# Designing an antibody Fv against ribosomal protein uS17

The target is the bacterial small ribosomal subunit protein uS17: MPKRVLQGTVVSDKGDKTVVVKVERRFTHPLFKKTVRRTKNYHAHDEGNVFKVGDEVLIQESKPISKTKSWVVLEKSGQA

The starting Fv, with heavy chain (HC) and light chain (LC) each numbered sequentially: VH: QVQLLESGGGLVQPGGSLRLSCAASGFTISDYYMSWVRQAPGKGLEWVSGIDFLNGMTYYADSVKGRFTISRDNSKNTLYLQMNSLRAEDTAVYYCARNTKYSYSASLLLYWGQGTLVTVSS VL: QSVLTQPPSASGTPGQRVTISCSGSSSNIGIASVSWYQQLPGTAPKLLIYKNNERPSGVPDRFSGSKSGTSASLAISGLQSEDEADYYCSALDVSLGIAVFGGGTKLTVL

Co-folded model of the target and the binder:
Amino acid sequence: MPKRVLQGTVVSDKGDKTVVVKVERRFTHPLFKKTVRRTKNYHAHDEGNVFKVGDEVLIQESKPISKTKSWVVLEKSGQA
Amino acid sequence: QVQLLESGGGLVQPGGSLRLSCAASGFTISDYYMSWVRQAPGKGLEWVSGIDFLNGMTYYADSVKGRFTISRDNSKNTLYLQMNSLRAEDTAVYYCARNTKYSYSASLLLYWGQGTLVTVSS
Amino acid sequence: QSVLTQPPSASGTPGQRVTISCSGSSSNIGIASVSWYQQLPGTAPKLLIYKNNERPSGVPDRFSGSKSGTSASLAISGLQSEDEADYYCSALDVSLGIAVFGGGTKLTVL
Repeated sequence: MPKRVLQGTVVSDKGDKTVVVKVERRFTHPLFKKTVRRTKNYHAHDEGNVFKVGDEVLIQESKPISKTKSWVVLEKSGQA
Repeated sequence: QVQLLESGGGLVQPGGSLRLSCAASGFTISDYYMSWVRQAPGKGLEWVSGIDFLNGMTYYADSVKGRFTISRDNSKNTLYLQMNSLRAEDTAVYYCARNTKYSYSASLLLYWGQGTLVTVSS
Repeated sequence: QSVLTQPPSASGTPGQRVTISCSGSSSNIGIASVSWYQQLPGTAPKLLIYKNNERPSGVPDRFSGSKSGTSASLAISGLQSEDEADYYCSALDVSLGIAVFGGGTKLTVL
């Protein structure tokens, strides 16, 4: 199946080699033509413990690393 | 000293198979994201395949998916690319490359080998 | 065609500043960091710039990178004859889930 890549913000870096990433999804409601926002938290692997709260990151779907962690942090998301 | 030494290239007919090897020294191969990148003669770089260090997830460009298999042998500190059902468009120099430490991003290829030539021709 | 678009060639004289452009999309350069590779004739590529504007050890500071929107640029100041090479941009593409490269730019030092 596709290995999805999502962009989100680190909201917790307290776990060893684990960050919690908040991902906001936006779409236009088909009836109301307004922006709708949904958020979800993902547990993502950070092998080097290098990502900190507030970092904008890309995460990729992986095989389960633990019961609650099935994503890896790829990199900080690029603003110039 | 980090070194990557590719081998196993050669001349093969369309539909044939080859296995490329990349012997690594100066680091433990299972600690890094490893990639194969190819370059057709006179052409640009194309990312081909990668294997991550956490749980051995493998990744493939669409052009090779289903035909190529990346693997590693940690006891030999060696990366492999098994290439099956070879086509003329697979003719290229194949490079083994290692990411920066802790990186899962396939675009951060810090160390490269010298490359090995694969020629697919009748 | 390459996913990222670069001019096929560029040129300059020694001491000049040259820039090489790289155009992508919101699924790659617009969201992911840009790397640049130098390939001298007959050699393997070498990482020149990563994380948009960072240099690995041993790369002189006359090489610099920048990114704006869905485009990136490599700048070479104080151009030298040994800078004659092919230059490739690269980034993760989030819709493909893999790295993509530009088509390369051949830099000639006149």

Every structure and binding effect described here is computed; none comes from a measurement.

## Heavy-chain contacts at the target's E75 and H45

Round 1 tries HC S105->T, and the predicted binding verdict is steady. In CDR-H3, serine hydrogen bonds to target E75, and threonine does the same. Both offer a small hydroxyl-bearing side chain to the carboxylate, and the extra methyl seems to add nothing. The starting design remains the incumbent, the best so far.

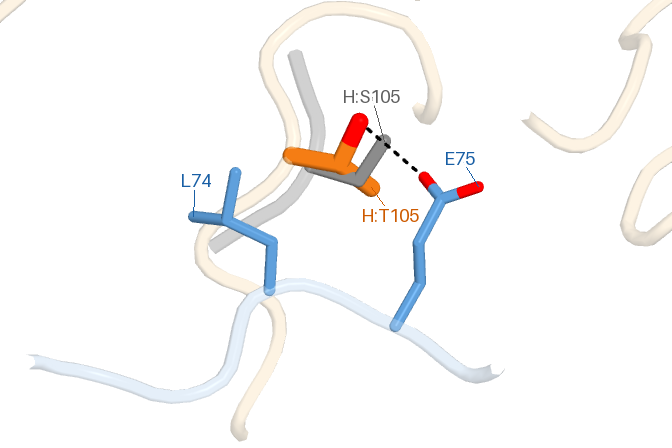
HC S105->T beside target L74 and E75, with the old side chain in gray, the new one in orange and target residues in blue. Dashes in these pictures mark polar contacts in a single prediction; only those that persist from model to model count as bonds in the text.

With HC L54->G in place for round 2, the binder is predicted to underperform the incumbent. This CDR-H2 leucine rests against target H45 and I65, whereas glycine makes no lasting contact. Removing the side chain probably uncovers a patch that suits a nonpolar partner, and it may also loosen the loop. Leucine stays.

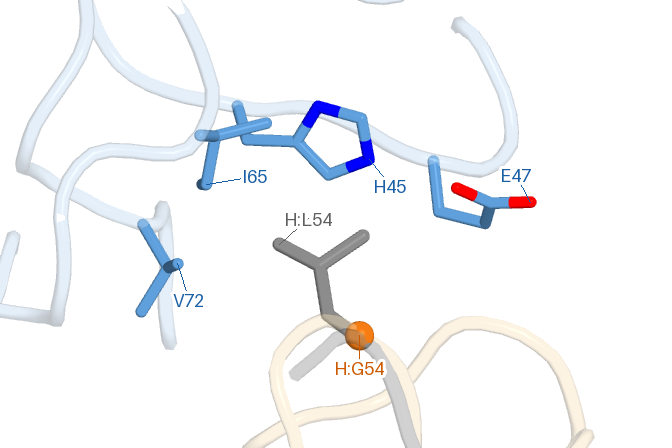
HC L54->G with target H45, E47, I65 and V72.

## The light chain along the target's L58 and E75

Round 3's variant, LC I31->G/L92->T, shows a large loss in predicted affinity. In the incumbent, LC I31 of CDR-L1 lies against target Q7 and L58, while its backbone hydrogen bonds to target S77 and to the backbone of G78. LC L92, in CDR-L3, only grazes target L58, L74 and E75.

The variant cannot be placed on the target with confidence, so there are no new contacts to compare. A more flexible CDR-L1 or the loss of nonpolar bulk could be responsible, but the two substitutions cannot be separated. Both are dropped.

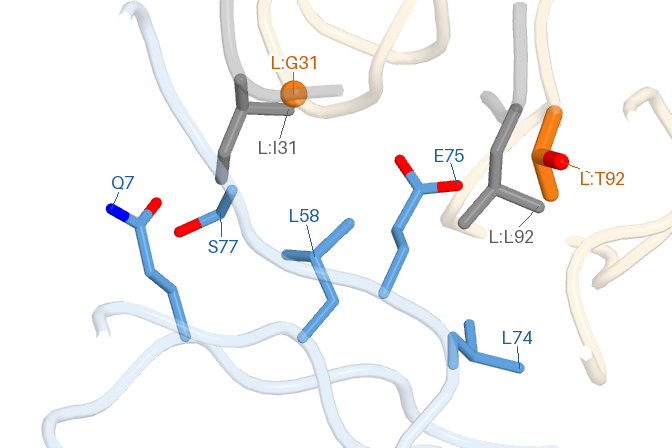
LC I31->G/L92->T with target Q7, L58, L74, E75 and S77.

From what the model says, round 4's LC S33->Q likely enhances binding. The CDR-L1 serine hydrogen bonds to target E75 through both its backbone and its side chain. Glutamine keeps the backbone bond and lays its longer side chain against the glutamate instead.

Covering more of target E75 may be worth more than the hydroxyl's bond, since an exposed hydrogen bond has to compete with water. The design carrying LC Q33 becomes the incumbent.

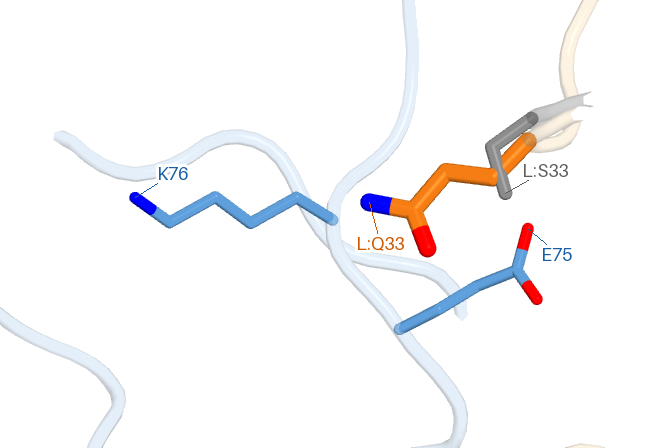
LC S33->Q with target E75 and K76.

## From the target's H45 and E47 across to K3

Round 5 brings HC L54->F/Y102->L, and predicted binding worsens. Phenylalanine at HC 54 keeps the contacts with target H45 and I65 and also reaches V72. In CDR-H3, HC Y102 had lain against target E47 and G48, but leucine only brushes G48. Nearby, HC Y104 loses the contact it has with target H45 in the incumbent.

The larger ring at HC 54 may crowd HC Y104, or the change at HC 102 may shift its loop. Either substitution could carry the cost, and neither is kept.

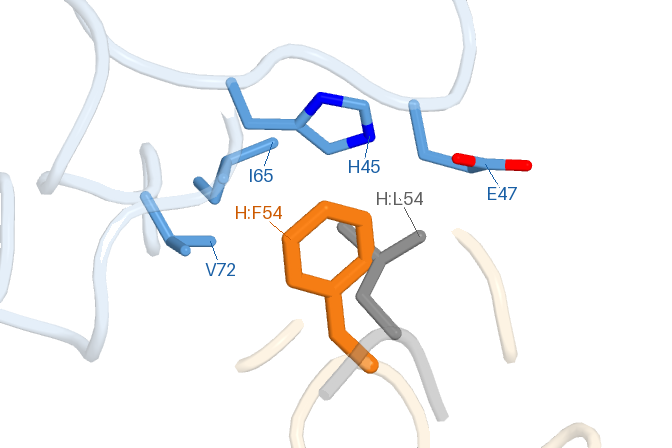
HC L54->F with target H45, E47, I65 and V72.

With HC L108->T and LC Q33->S in round 6, the modelled binder falls behind the incumbent. HC 108, in CDR-H3, has no persistent target contact as leucine or threonine. At LC 33, serine restores the side-chain hydrogen bond to target E75 and gives up glutamine's packing. The framework residue LC K67 also loses touch with target Q79.

Round 4 already favored glutamine over serine on its own, so the reversal plausibly accounts for at least part of the decline. The effect of HC T108 is unknown, and the incumbent stands.

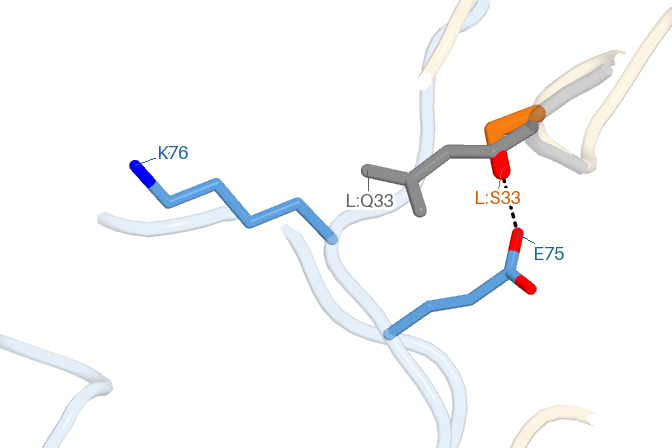
LC Q33->S with target E75 and K76.

Variant LC G97->R, in round 7, shows essentially no change in predicted affinity. This CDR-L3 glycine uses its backbone to hydrogen bond to target Q60. Arginine loses that bond, but lies along target K3 and hydrogen bonds to its backbone, while HC Y59 picks up a bond to target Q60.

The exchange appears to be an even one, perhaps because setting a positive charge beside a lysine offsets the added contact. Glycine is retained.

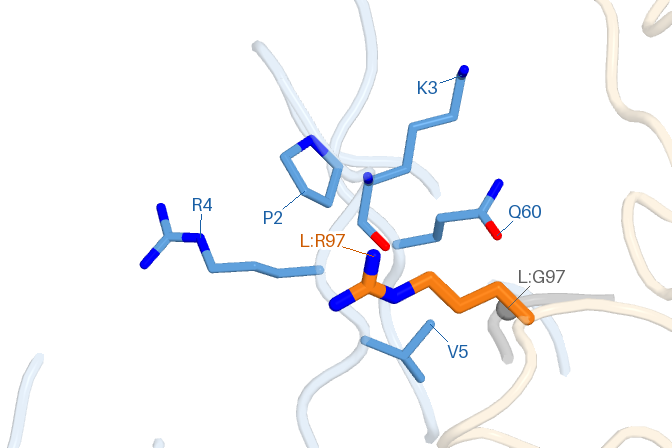
LC G97->R with target P2, K3, R4, V5 and Q60.

## Side chains facing the target's E47, K63 and Q7

According to the model, round 8's HC Y102->K likely has little effect on binding. Tyrosine covers target E47 and G48, and lysine contacts only G48. A lysine near a glutamate might be expected to form a salt bridge, but none appears. Opposite charges need the right geometry to pair, and a flexible lysine may be just as comfortable in water. The incumbent is unchanged.

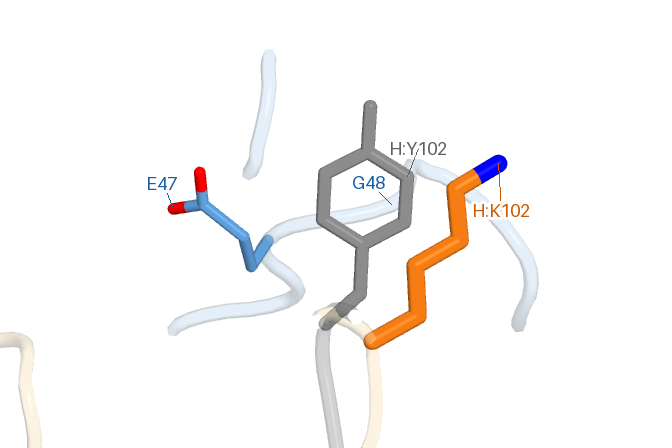
HC Y102->K with target E47 and G48.

For HC M57->V in round 9, the computed verdict is that binding holds steady. In the incumbent, this CDR-H2 methionine spans target K3 and K63. The shorter valine reaches only K63, and HC N55 also loses its hydrogen bond to target S62. Both interactions go without evident cost, which suggests that neither carries much weight. With no gain either, methionine stays.

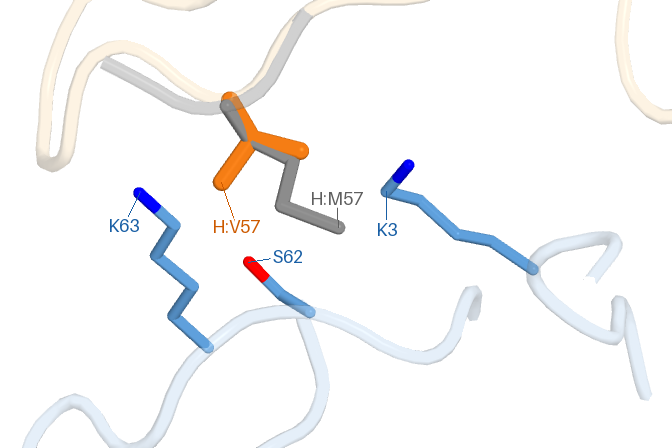
HC M57->V with target K3, S62 and K63.

With LC I31->L in round 10, the binder is predicted to match the incumbent. Leucine gives up isoleucine's contacts with target Q7 and L58 but preserves the backbone hydrogen bonds to target S77 and G78. That side-chain packing therefore looks dispensable, at least when a residue of the same size takes over and the backbone bonds hold. Isoleucine is kept.

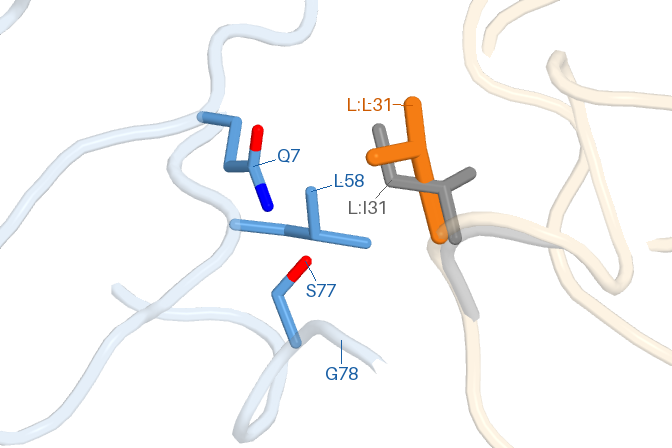
LC I31->L with target Q7, L58, S77 and G78.

Round 11's variant, HC Y102->G, leaves computed affinity about where it was. The ring that covered target E47 and G48 is gone, and glycine makes only a glancing contact with E47. Together with the lysine result, this suggests that the tyrosine contributes little despite touching the target.

It also shifts suspicion for round 5 toward HC F54, although that substitution has not been tested alone. The incumbent keeps its tyrosine.

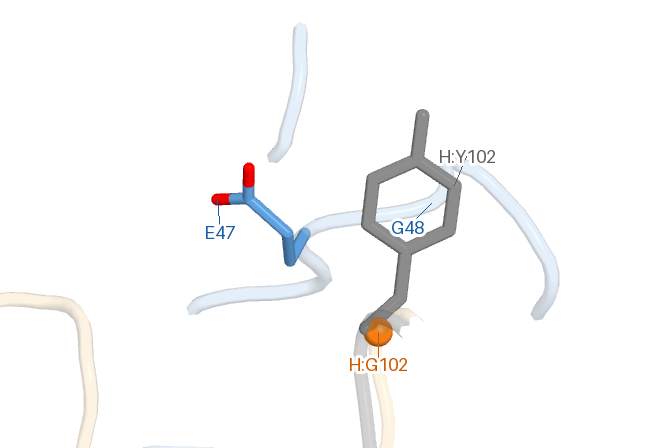
HC Y102->G with target E47 and G48.

## The target's S62 to I65 loop and C-terminal tail

The model indicates that round 12's HC N55->S/S105->Y likely diminishes binding. In CDR-H2, HC N55 hydrogen bonds to target S62 and to the backbone of K63, and also rests against K63. Serine retains only the packing. At HC 105, tyrosine leans on target E75 in place of serine's hydrogen bond, and HC Y104 again loses target H45.

Polar contacts disappear at both sites, and a bulky ring may disturb CDR-H3, so the decline cannot be assigned to one substitution. Both are discarded.

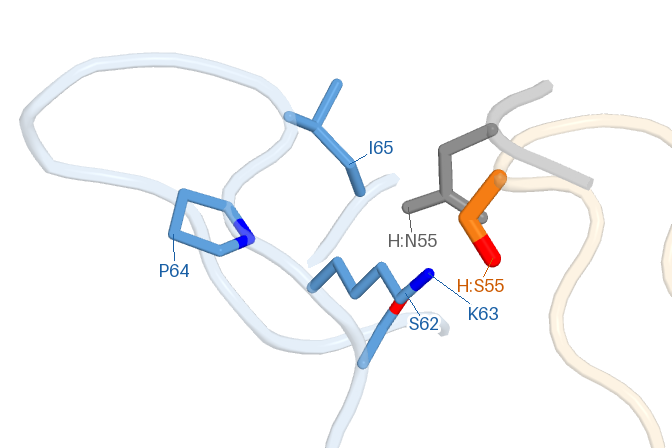
HC N55->S with target S62, K63, P64 and I65.

Round 13 tests LC I31->Y, and the predicted verdict is weaker binding. Like isoleucine, tyrosine contacts target Q7 and L58 and keeps the backbone bonds to S77 and G78, so its own contacts do not explain the result.

The visible difference is that LC K67 loses target Q79, as it did in round 6. Since leucine is tolerated here, one possibility is that the larger ring nudges the target's tail out of position. Isoleucine stays.

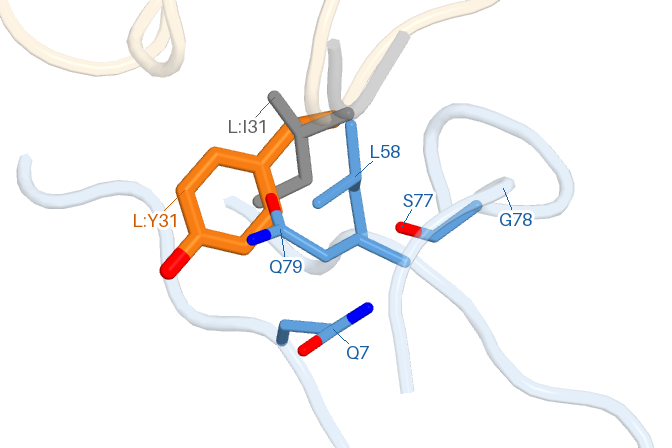
LC I31->Y with target Q7, L58, S77, G78 and Q79.

With HC N55->L in round 14, the binder is expected to outperform the incumbent. Leucine cannot make asparagine's hydrogen bonds to target S62 and the K63 backbone, and it simply packs against K63.

Lysine has a long hydrocarbon stem beneath its charge, which may suit a nonpolar neighbor, while asparagine must shed water to make its bonds. The serine of round 12 lost the same bonds but offered little nonpolar surface in return, and it came with a second change. HC L55 joins LC Q33 in the new incumbent.

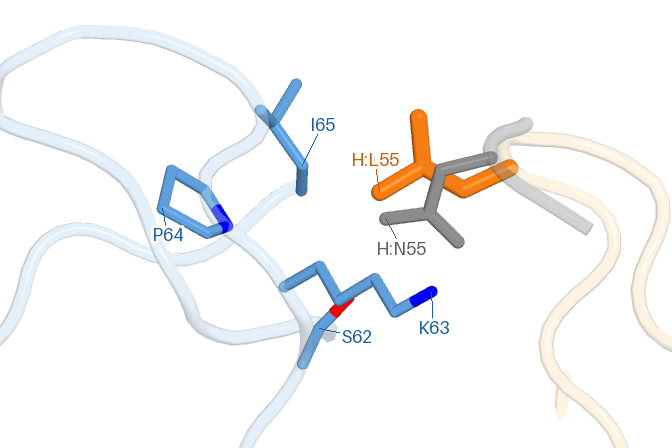
HC N55->L with target S62, K63, P64 and I65.

Variant HC L55->P/T100->M, in round 15, gives a gain in predicted affinity. Proline keeps leucine's contact with target K63 and adds I65, and HC Y59 gains packing against target Q60. HC 100, in CDR-H3, has no sustained target contact as threonine or methionine.

Proline's compact, nonpolar ring may fit this loop more closely and stiffen CDR-H2, while methionine could act indirectly by supporting CDR-H3. Neither is tested alone, so the credit belongs to the pair, and both are carried forward.

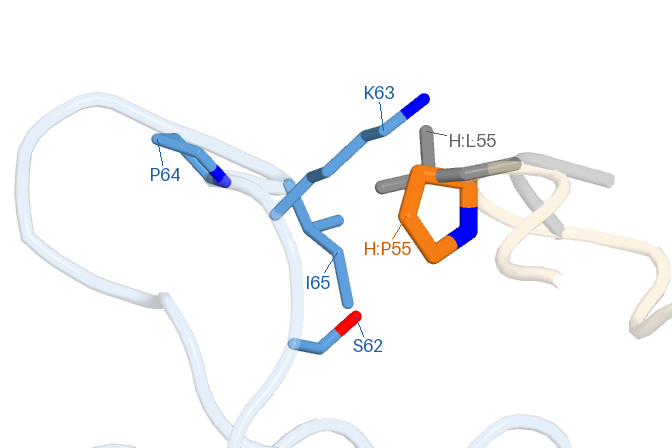
HC L55->P with target S62, K63, P64 and I65.

## The resulting complex

The best design overall is the one from round 15. It differs from the start by HC N55->P/T100->M and LC S33->Q, is predicted to bind far better, and has a confidently modelled interface.

Its sequence is: VH: QVQLLESGGGLVQPGGSLRLSCAASGFTISDYYMSWVRQAPGKGLEWVSGIDFLPGMTYYADSVKGRFTISRDNSKNTLYLQMNSLRAEDTAVYYCARNMKYSYSASLLLYWGQGTLVTVSS VL: QSVLTQPPSASGTPGQRVTISCSGSSSNIGIAQVSWYQQLPGTAPKLLIYKNNERPSGVPDRFSGSKSGTSASLAISGLQSEDEADYYCSALDVSLGIAVFGGGTKLTVL

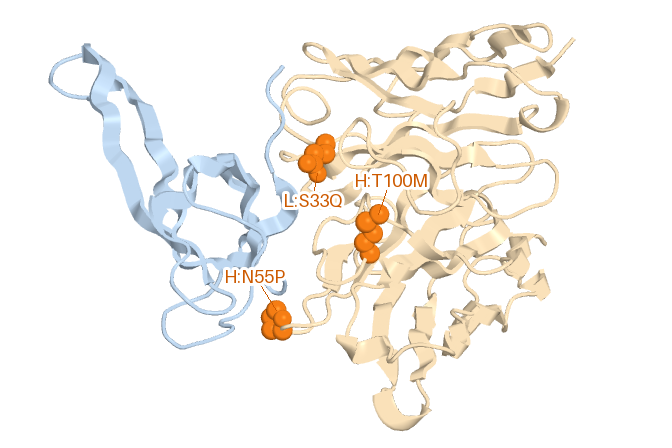
The whole final complex, with the target in pale blue, the binder in pale orange and the side chains that differ from the start as orange spheres.

## What uS17 wants from a binder

The predictions favor nonpolar side chains in CDR-H2 against target H45, K63 and I65. That means leucine at HC 54, and leucine or proline at HC 55, with proline supported only in combination with HC M100. Beside them, HC Y104 covers target H45, V72 and L74, and its H45 contact goes missing in two variants predicted to bind less well.

At target E75, the favored arrangement is glutamine at LC 33, combining a backbone bond with packing, and a small hydroxyl residue, serine or threonine, at HC 105. LC 31 does best with a medium-sized aliphatic side chain, isoleucine or leucine, and with its backbone bonded to target S77 and G78. HC 57, HC 102 and LC 97 are more permissive, though nothing tried there improves predicted binding.

The predictions argue against glycine at HC 54, tyrosine at LC 31 and, most strongly, the combination LC I31->G/L92->T. Aromatic rings at HC 54 and HC 105 also deserve caution, though each appears only in a paired change. Adding a positive charge near target E47 or K3 brings no computed benefit, and at HC 55 and LC 33 the model prefers close packing to side-chain hydrogen bonds.